Q: What is the target, and what does the starting binder look like?

A: The target is a transcriptional regulator of the HxlR family from Thermoactinomycetaceae, a bacterial family; HxlR proteins are DNA-binding regulators. The chain shown may be one domain of the full protein.
Target sequence: MNRCICPKFEAAIEVLAKKWTGLIIRVLMEKTCRFRDIREQIPQMSERMLAERLKELESNGILVRNVYPETPVRVEYELTDKGRSIEPILDEIQHWAERHL
The binder is an antibody Fv, a VH paired with a VL, numbered sequentially along each chain.
Starting binder: VH: EVQLQESGPSLVKPSQTLSLTCSVTGDSRSSHDASWIRKFPGNKLEYMGYITANGSPYYHPSLKSRISITRDTSKNQYYLQLNSVTTEDTATYYCARNYLRYWGQGTSVTVSS VL: DIVLTQSPATLSVTPGDSVSLSCRASQSVFKYLHWYQQKSHESPRLLIKYASKSVSGIPSRFSGSGSGTDFTLSINSVETEDFGMYFCQQENSEPKTFGGGTKLEIK

Computed backbone of the complex, before any changes:
Amino acid sequence: MNRCICPKFEAAIEVLAKKWTGLIIRVLMEKTCRFRDIREQIPQMSERMLAERLKELESNGILVRNVYPETPVRVEYELTDKGRSIEPILDEIQHWAERHL
Amino acid sequence: EVQLQESGPSLVKPSQTLSLTCSVTGDSRSSHDASWIRKFPGNKLEYMGYITANGSPYYHPSLKSRISITRDTSKNQYYLQLNSVTTEDTATYYCARNYLRYWGQGTSVTVSS
Amino acid sequence: DIVLTQSPATLSVTPGDSVSLSCRASQSVFKYLHWYQQKSHESPRLLIKYASKSVSGIPSRFSGSGSGTDFTLSINSVETEDFGMYFCQQENSEPKTFGGGTKLEIK
Repeated sequence: MNRCICPKFEAAIEVLAKKWTGLIIRVLMEKTCRFRDIREQIPQMSERMLAERLKELESNGILVRNVYPETPVRVEYELTDKGRSIEPILDEIQHWAERHL
Repeated sequence: EVQLQESGPSLVKPSQTLSLTCSVTGDSRSSHDASWIRKFPGNKLEYMGYITANGSPYYHPSLKSRISITRDTSKNQYYLQLNSVTTEDTATYYCARNYLRYWGQGTSVTVSS
Repeated sequence: DIVLTQSPATLSVTPGDSVSLSCRASQSVFKYLHWYQQKSHESPRLLIKYASKSVSGIPSRFSGSGSGTDFTLSINSVETEDFGMYFCQQENSEPKTFGGGTKLEIK
């Protein structure tokens, strides 16, 4: 019997399997971060790439960009509850990596 | 530290609208779902519904015709409105955030004529 | 609706005992199952998230296990402050639901 790829699985992979995305999400699971804080944890990732991934994750409802009207303006990134629900998935990836890598 | 506090009437007459407010202090971020849960006499919990970080509400199907969950991000408040209440709506009402990690103290509401 | 059946309804133990509380889901919730404690006149407190993940500020004697339909909360060496109600809650499917609870009481 021929099985098609589920459209929802396809959509999830298109977001979650992009380079850097899993690492960005792991960083944000530990704490709310400014742009610089994320870059410091993933120094090999360019600023342009981080900005692109953050926009994609925000548009998918995985994180929010919080702007606080302070002097200077404070901008932070934080996982939504939808984004935090990725945690069990990342745990299984970690398990697989511990066995095979 | 995030703190939540429910407020509203403790007594509501049948057929009226129950309106509750959840005030959040210690963190004004809108990144988390805000949920309303109630505990009936006899210790049964019901997840009434929630509002997501982007403002979309989700409701328990049995309540969908008479419930409204809204928010005001500038006041860091969440609101529960339950129309056409009956004595079966007598319960302690809680608001909660972040995987239900942070809960308010709860507010006891009695529906009685 | 996903029904969560908790057993036993009441568990009577002596401080120092180790206990396990069961939560069974009517269909798979994968790992999207959380555990809460509620003491008299208090709000619920999150103990374990995603079946087995620790929560900051919760004593290490609390642990969780399971996936799919069968879940267990374990309390290693129960302390007097642990007596109260314990609830499981699923967030895999809408509507989100709670179990009926297990009362942990002193023997």
All the structures and outcomes discussed here are computed by a structure prediction model, and no experiment has tested them.

Q: Where on the target does the antibody sit?

A: On two strands and the helix that follows them. The strands offer V64, N66, Y68, E78 and L79, then T80 leads into a helix carrying D81, R84, S85, E87, P88 and D91. The surface is rich in acids, with small greasy patches at V64 and P88. In the starting model, the heavy chain covers the strands and the start of the helix, using R29, S31, H32 and D33 of CDR-H1 and Y99 of CDR-H3. The light chain covers the rest of the helix: Y32 and Y50 sit by S85 and P88, while K49 and K53 pair with E87.

Q: The first candidate carries H:D33F in CDR-H1. What happens?

A: It is predicted to destabilize the complex strongly, so the start remains the best design so far. D33 lies against the target's D81, and its backbone hydrogen-bonds to that residue, despite two negative charges being close together. With F33 the model no longer places the binder with confidence, so there are no new contacts to read. A likely reason is size: a bulky aromatic ring replaces a small polar side chain in a close-fitting spot.

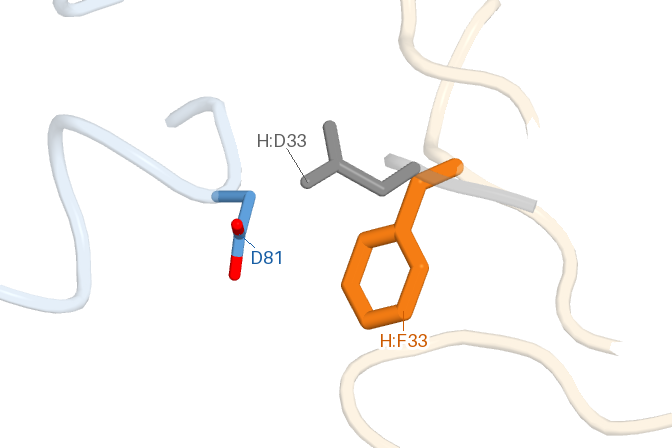
Close-up of H:D33F beside target residue D81, with the old side chain in gray, the new one in orange and the target in blue. Each close-up shows one of several predicted models, with close polar atoms joined by dashes; only those that persist from model to model count as bonds in the text.

Q: On the light chain, L:Y50R in CDR-L2 puts a positive charge near E87. How does it fare?

A: This candidate is predicted to bind worse, and the substitution is dropped. Y50 rests on the target's S85, E87 and P88. R50 stays against E87 and P88 and forms a salt bridge with E87, but it leaves S85. Elsewhere, H:H32 loses its hydrogen bond to E78. Since L:K49 already pairs with E87, the added charge may simply be worth less than the aromatic surface it replaces.

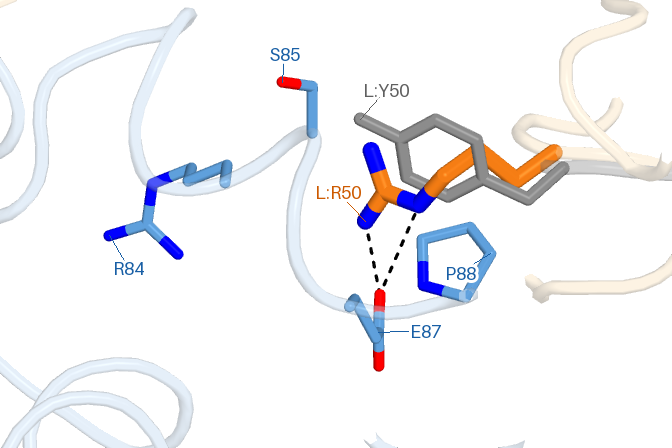
Close-up of L:Y50R with target residues R84, S85, E87 and P88.

Q: Next is L:K53G, also in CDR-L2, which removes a whole side chain. What does that do?

A: Very little: the candidate is predicted to bind about as well as the best design so far, which stays unchanged. K53 reaches the target's E87 and D91 with salt bridges, and G53 has no lasting contact with either. H:R29 also loses its salt bridge with E76. One plausible reading is that K53's charge pairs are partly redundant, as K49 still holds E87.

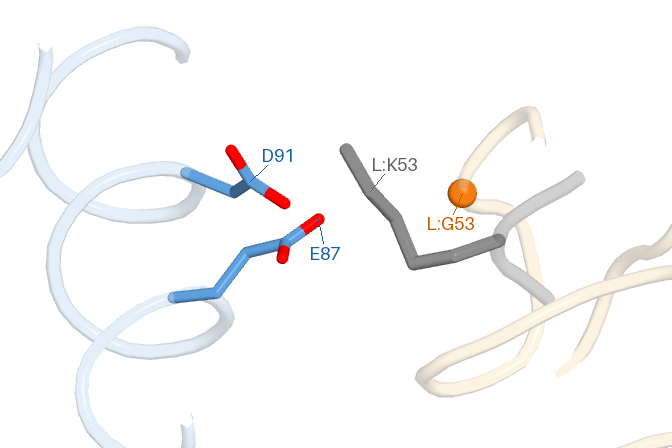
Close-up of L:K53G with target residues E87 and D91.

Q: The following candidate combines H:H32N in CDR-H1 with L:V55M in CDR-L2. What is the outcome?

A: It is predicted to bind better and becomes the best design so far, so both substitutions are carried forward. H32 hydrogen-bonds to the target's E78 and D81. N32 keeps the bond to E78, exchanges the other for one to the backbone of L79, and settles against V64 and T80. The side chain of H:D33 now hydrogen-bonds to the backbone of D81, while H:R29 gives up its salt bridges with E76 and E78. N32, small and polar, seems well suited to the exposed strand edge. Position 55 has no steady target contact before or after, but the two changes are never separated, so M55's share is unknown.

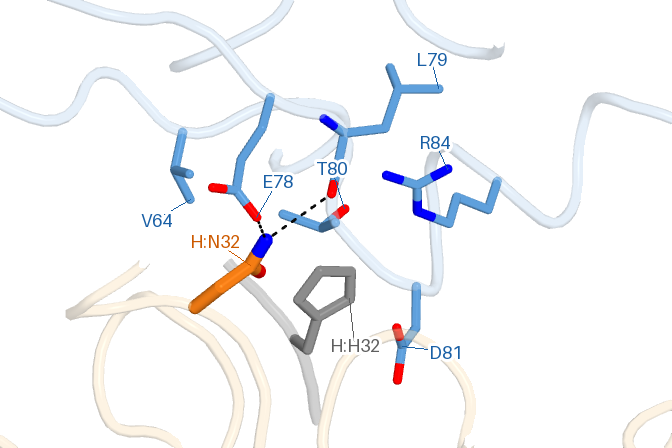
Close-up of H:H32N with target residues V64, E78, L79, T80, D81 and R84.

Q: What about H:A53F in CDR-H2 plus L:K53R in CDR-L2?

A: The pair is predicted to bind worse, and neither is kept. A53 only grazes the target's V64 and T80, whereas F53 covers both more fully. R53 keeps the salt bridges to E87 and D91. Yet H:N32 loses its bond to the backbone of L79 and H:D33 its bond to the backbone of D81, even as H:R29 and H:S31 gain contacts with E78. The bulk of F53 may disturb the neighboring CDR-H1, though the candidate can't show which substitution is responsible.

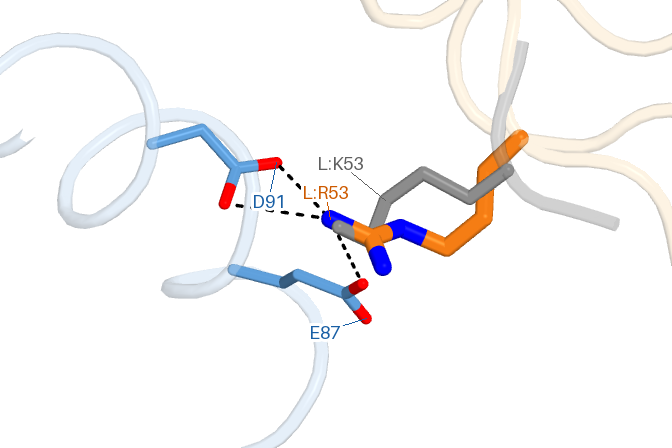
Close-up of L:K53R with target residues E87 and D91.

Q: L:Y50H returns to the CDR-L2 position where arginine was tried. Does histidine behave differently?

A: It is predicted to bind about as well, and Y50 stays in the best design so far. There, Y50 hydrogen-bonds to the backbone of the target's R84 and S85 and lies on S85, E87 and P88. H50 retains contact with E87 and P88 and hydrogen-bonds to E87, but L:K53 loses its salt bridge with that same residue. Histidine is still a flat aromatic ring, which may be why it substitutes more easily than arginine.

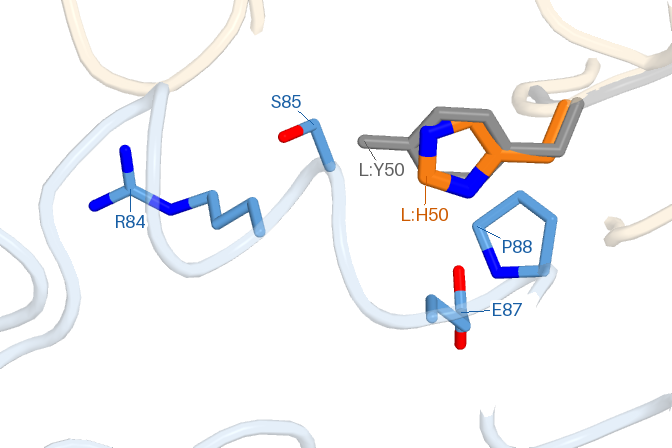
Close-up of L:Y50H with target residues R84, S85, E87 and P88.

Q: Now L:K49N, a framework position, together with L:K53G. What comes of removing both lysines?

A: The candidate is predicted to destabilize the complex strongly, and neither change is adopted. K49 forms a salt bridge with the target's E87, and K53 pairs with E87 and D91. With both gone, no confident placement remains. Because K53G alone is predicted to be nearly neutral in the starting design, suspicion falls on K49N or on losing both positive charges at once.

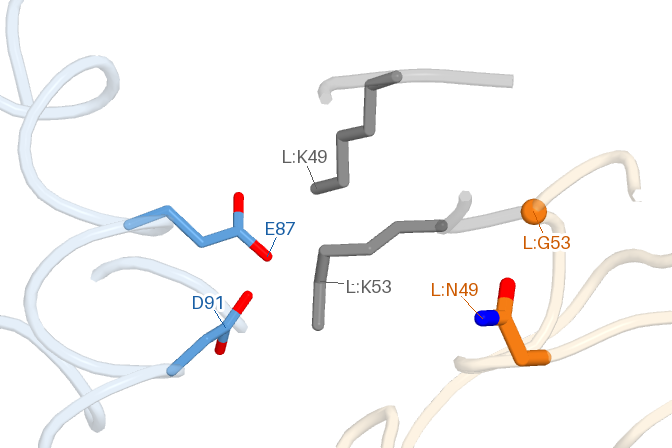
Close-up of L:K49N and L:K53G with target residues E87 and D91.

Q: H:N32H plus L:Y32V restores the original heavy-chain residue and changes CDR-L1. What is the result?

A: A large predicted loss, with the binder no longer confidently placed; the best design so far stands. N32 bonds to E78 and the L79 backbone, while L:Y32 bonds to the backbone of S85 and lies on S85 and P88. The starting design tolerates H32, so Y32V is the likelier culprit: valine has neither the ring nor the hydroxyl. The pair doesn't prove it.

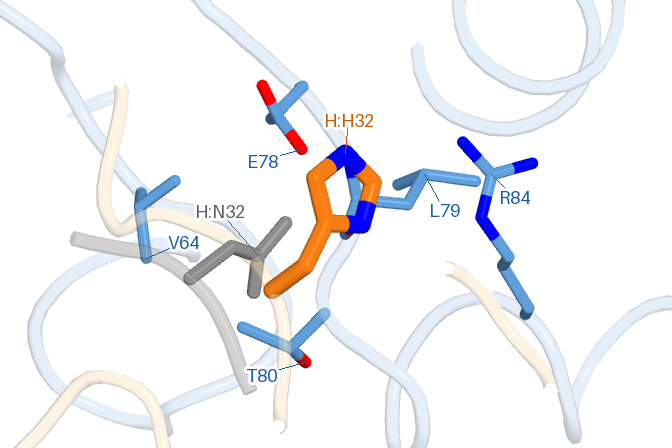
Close-up of H:N32H, laid onto the earlier design's pose, with target residues V64, E78, L79, T80 and R84.

Q: What does H:N98D do in CDR-H3?

A: It is predicted to bind worse and isn't carried forward. N98 sits at the margin, just grazing the target's D81 and R84. D98 brings a negative charge close to D81, and the bonds from H:N32 to the L79 backbone and from H:D33 to the D81 backbone both disappear. Repulsion between the two acids is a reasonable explanation.

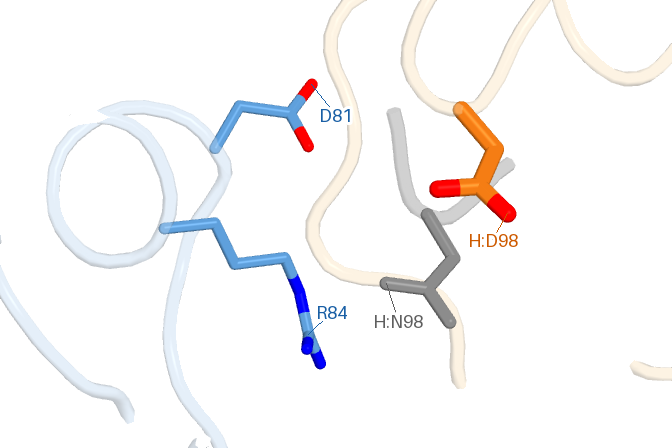
Close-up of H:N98D with target residues D81 and R84.

Q: H:S31N plus H:N32S moves the asparagine one place along CDR-H1. Is that equivalent?

A: No, the candidate is predicted to bind worse, and both residues remain as they were. N31 gains contact with the target's V64, but S32 merely grazes E78, losing the bonds to E78 and the L79 backbone. H:D33 also lets go of the D81 backbone. Serine's shorter side chain probably can't replace what N32 does, although the two changes are not tested apart.

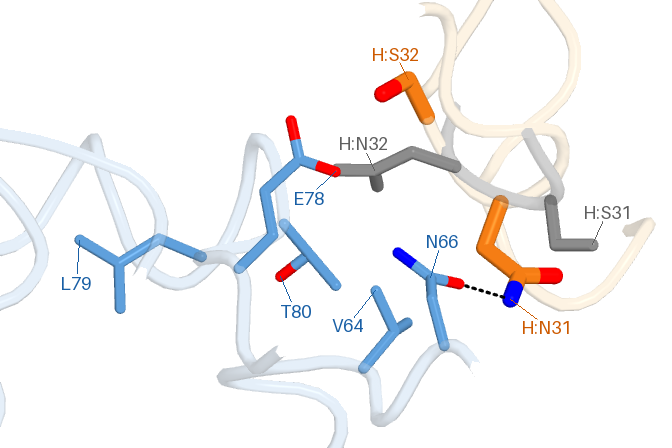
Close-up of H:S31N and H:N32S with target residues V64, N66, E78, L79 and T80.

Q: And H:R29L in CDR-H1 with L:Y32P in CDR-L1?

A: This one is predicted to destabilize the complex strongly, with no reliable placement, so neither enters the best design so far. R29 bonds to the target's Y68 through its backbone, and Y32 holds S85 and P88. Proline, like valine, lacks tyrosine's aromatic ring and hydroxyl, which fits the earlier loss, but R29L could contribute too.

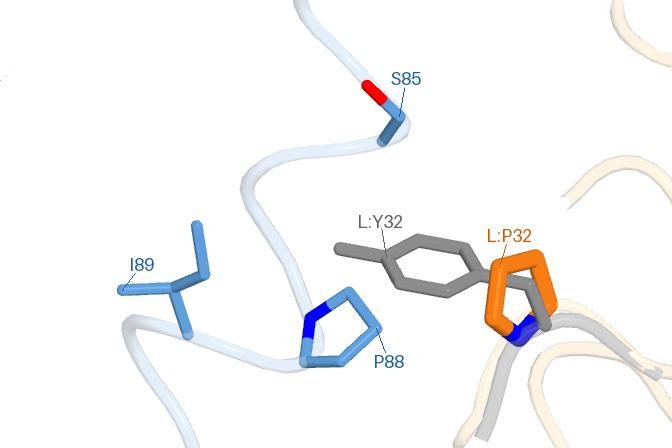
Close-up of L:Y32P, laid onto the earlier design's pose, with target residues S85, P88 and I89.

Q: H:N32D changes little in size but adds a negative charge. How does CDR-H1 take it?

A: Badly: it is predicted to bind far worse, and N32 stays. The whole pose shifts. D32 forms a salt bridge with the target's R84 but sits close to the like charge of D81, and N32's contacts with V64, E78, L79 and T80 are gone. An acid is probably unwelcome beside E78 and D81.

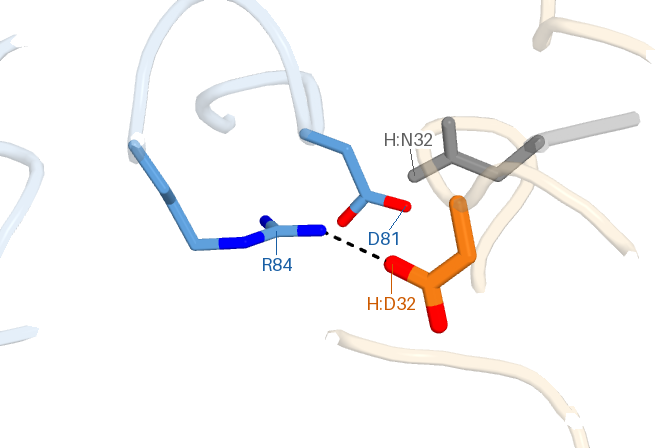
Close-up of H:N32D, with the old binder laid onto the new pose, and target residues D81 and R84.

Q: What does L:K31H do in CDR-L1?

A: It is predicted to bind worse, so K31 is retained. K31 lies against the target's P88, while H31 only skims P88 and E92. On the heavy chain, S31 gains contact with E78 and N32 bonds to D81, but the bonds to the backbones of L79 and D81 are lost. Histidine's shorter reach may weaken the hold on P88.

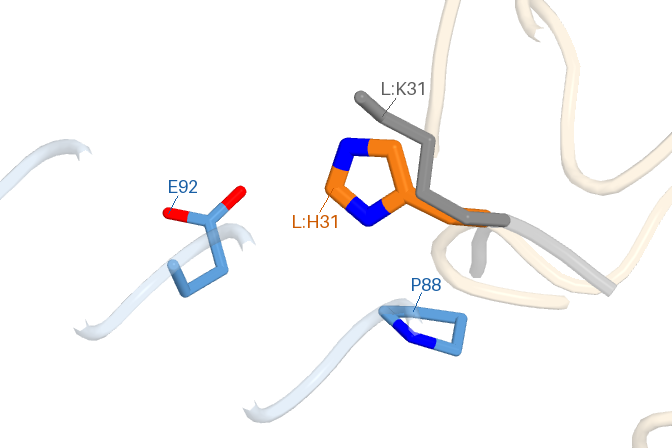
Close-up of L:K31H with target residues P88 and E92.

Q: H:N98L puts a greasy side chain where aspartate was tried in CDR-H3. What follows?

A: No real change: it is predicted to bind about as well, and N98 is kept. L98 grazes the target's E78, D81 and R84, much as N98 grazes the last two, though H:Y99 loses its contact with R84. Leucine brings no charge to set against D81, which may explain why it is tolerated better than aspartate.

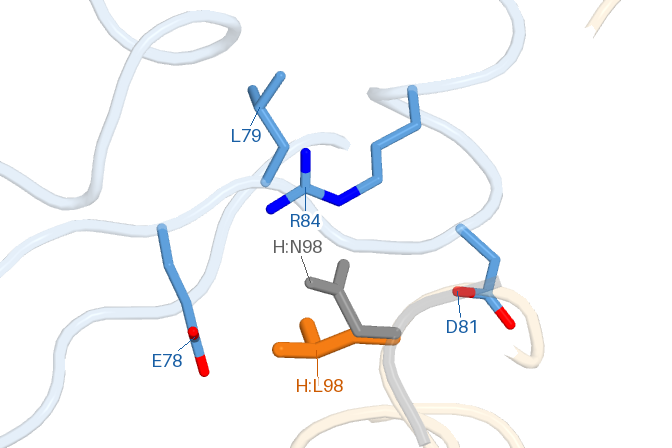
Close-up of H:N98L with target residues E78, L79, D81 and R84.

Q: Next door, H:Y99M swaps an aromatic residue for a flexible one. What does it do?

A: It is predicted to stabilize the complex, and M99 joins the best design so far. Y99 lies on the target's R84 and bonds to D81 through its backbone. M99 keeps that bond and touches both D81 and R84, while H:N98 now rests on R84 as well. Methionine's slim, flexible chain may fit this spot more closely than a rigid ring.

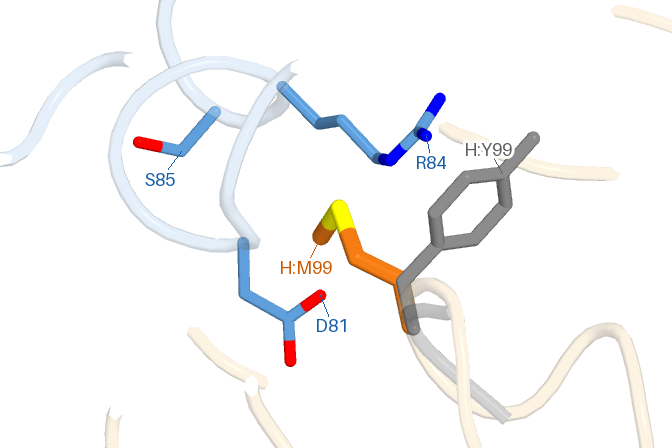
Close-up of H:Y99M with target residues D81, R84 and S85.

Q: Which design is the best overall?

A: The one with H:H32N, L:V55M and H:Y99M. It is predicted to bind far better than the start, though the model is only moderately confident in its interface.
Final binder: VH: EVQLQESGPSLVKPSQTLSLTCSVTGDSRSSNDASWIRKFPGNKLEYMGYITANGSPYYHPSLKSRISITRDTSKNQYYLQLNSVTTEDTATYYCARNMLRYWGQGTSVTVSS VL: DIVLTQSPATLSVTPGDSVSLSCRASQSVFKYLHWYQQKSHESPRLLIKYASKSMSGIPSRFSGSGSGTDFTLSINSVETEDFGMYFCQQENSEPKTFGGGTKLEIK

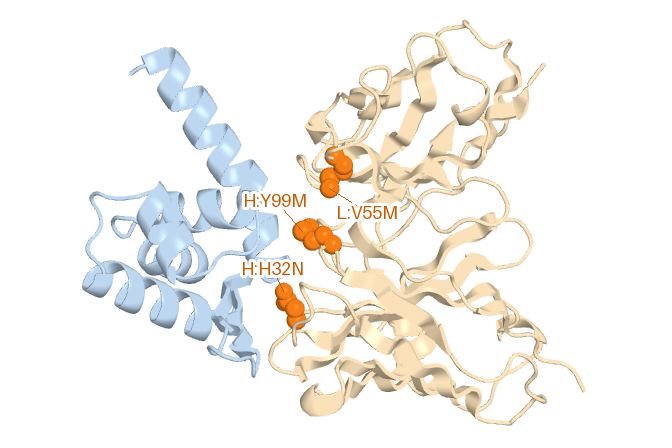
The whole final complex, with the target in pale blue, the binder in pale orange and the side chains that differ from the start as orange spheres.

Q: So what does this target want from a binder?

A: On the heavy chain, the predictions favor a small, neutral, polar residue at 32: asparagine reaches E78 and the L79 backbone, whereas aspartate fares far worse, and serine does worse in a paired change. Position 33 favors aspartate over bulky phenylalanine. In every later candidate that is predicted to bind worse but still has a readable pose, D33 loses its bond to the D81 backbone, so that bond is a useful sign of a well-seated CDR-H1. Near D81 and R84, position 98 accepts asparagine or leucine but not another acid, and 99 favors flexible methionine over tyrosine.

On the light chain, tyrosine at 32 appears important against S85 and P88, though both replacements were tested alongside other changes. Position 50 favors an aromatic ring, tyrosine or histidine, over arginine. Lysine suits 31, and a positive charge at 49 probably matters for E87, while 53 looks more forgiving as long as K49 remains. Above all, avoid adding acids beside E78 and D81, and avoid forcing bulk into CDR-H1.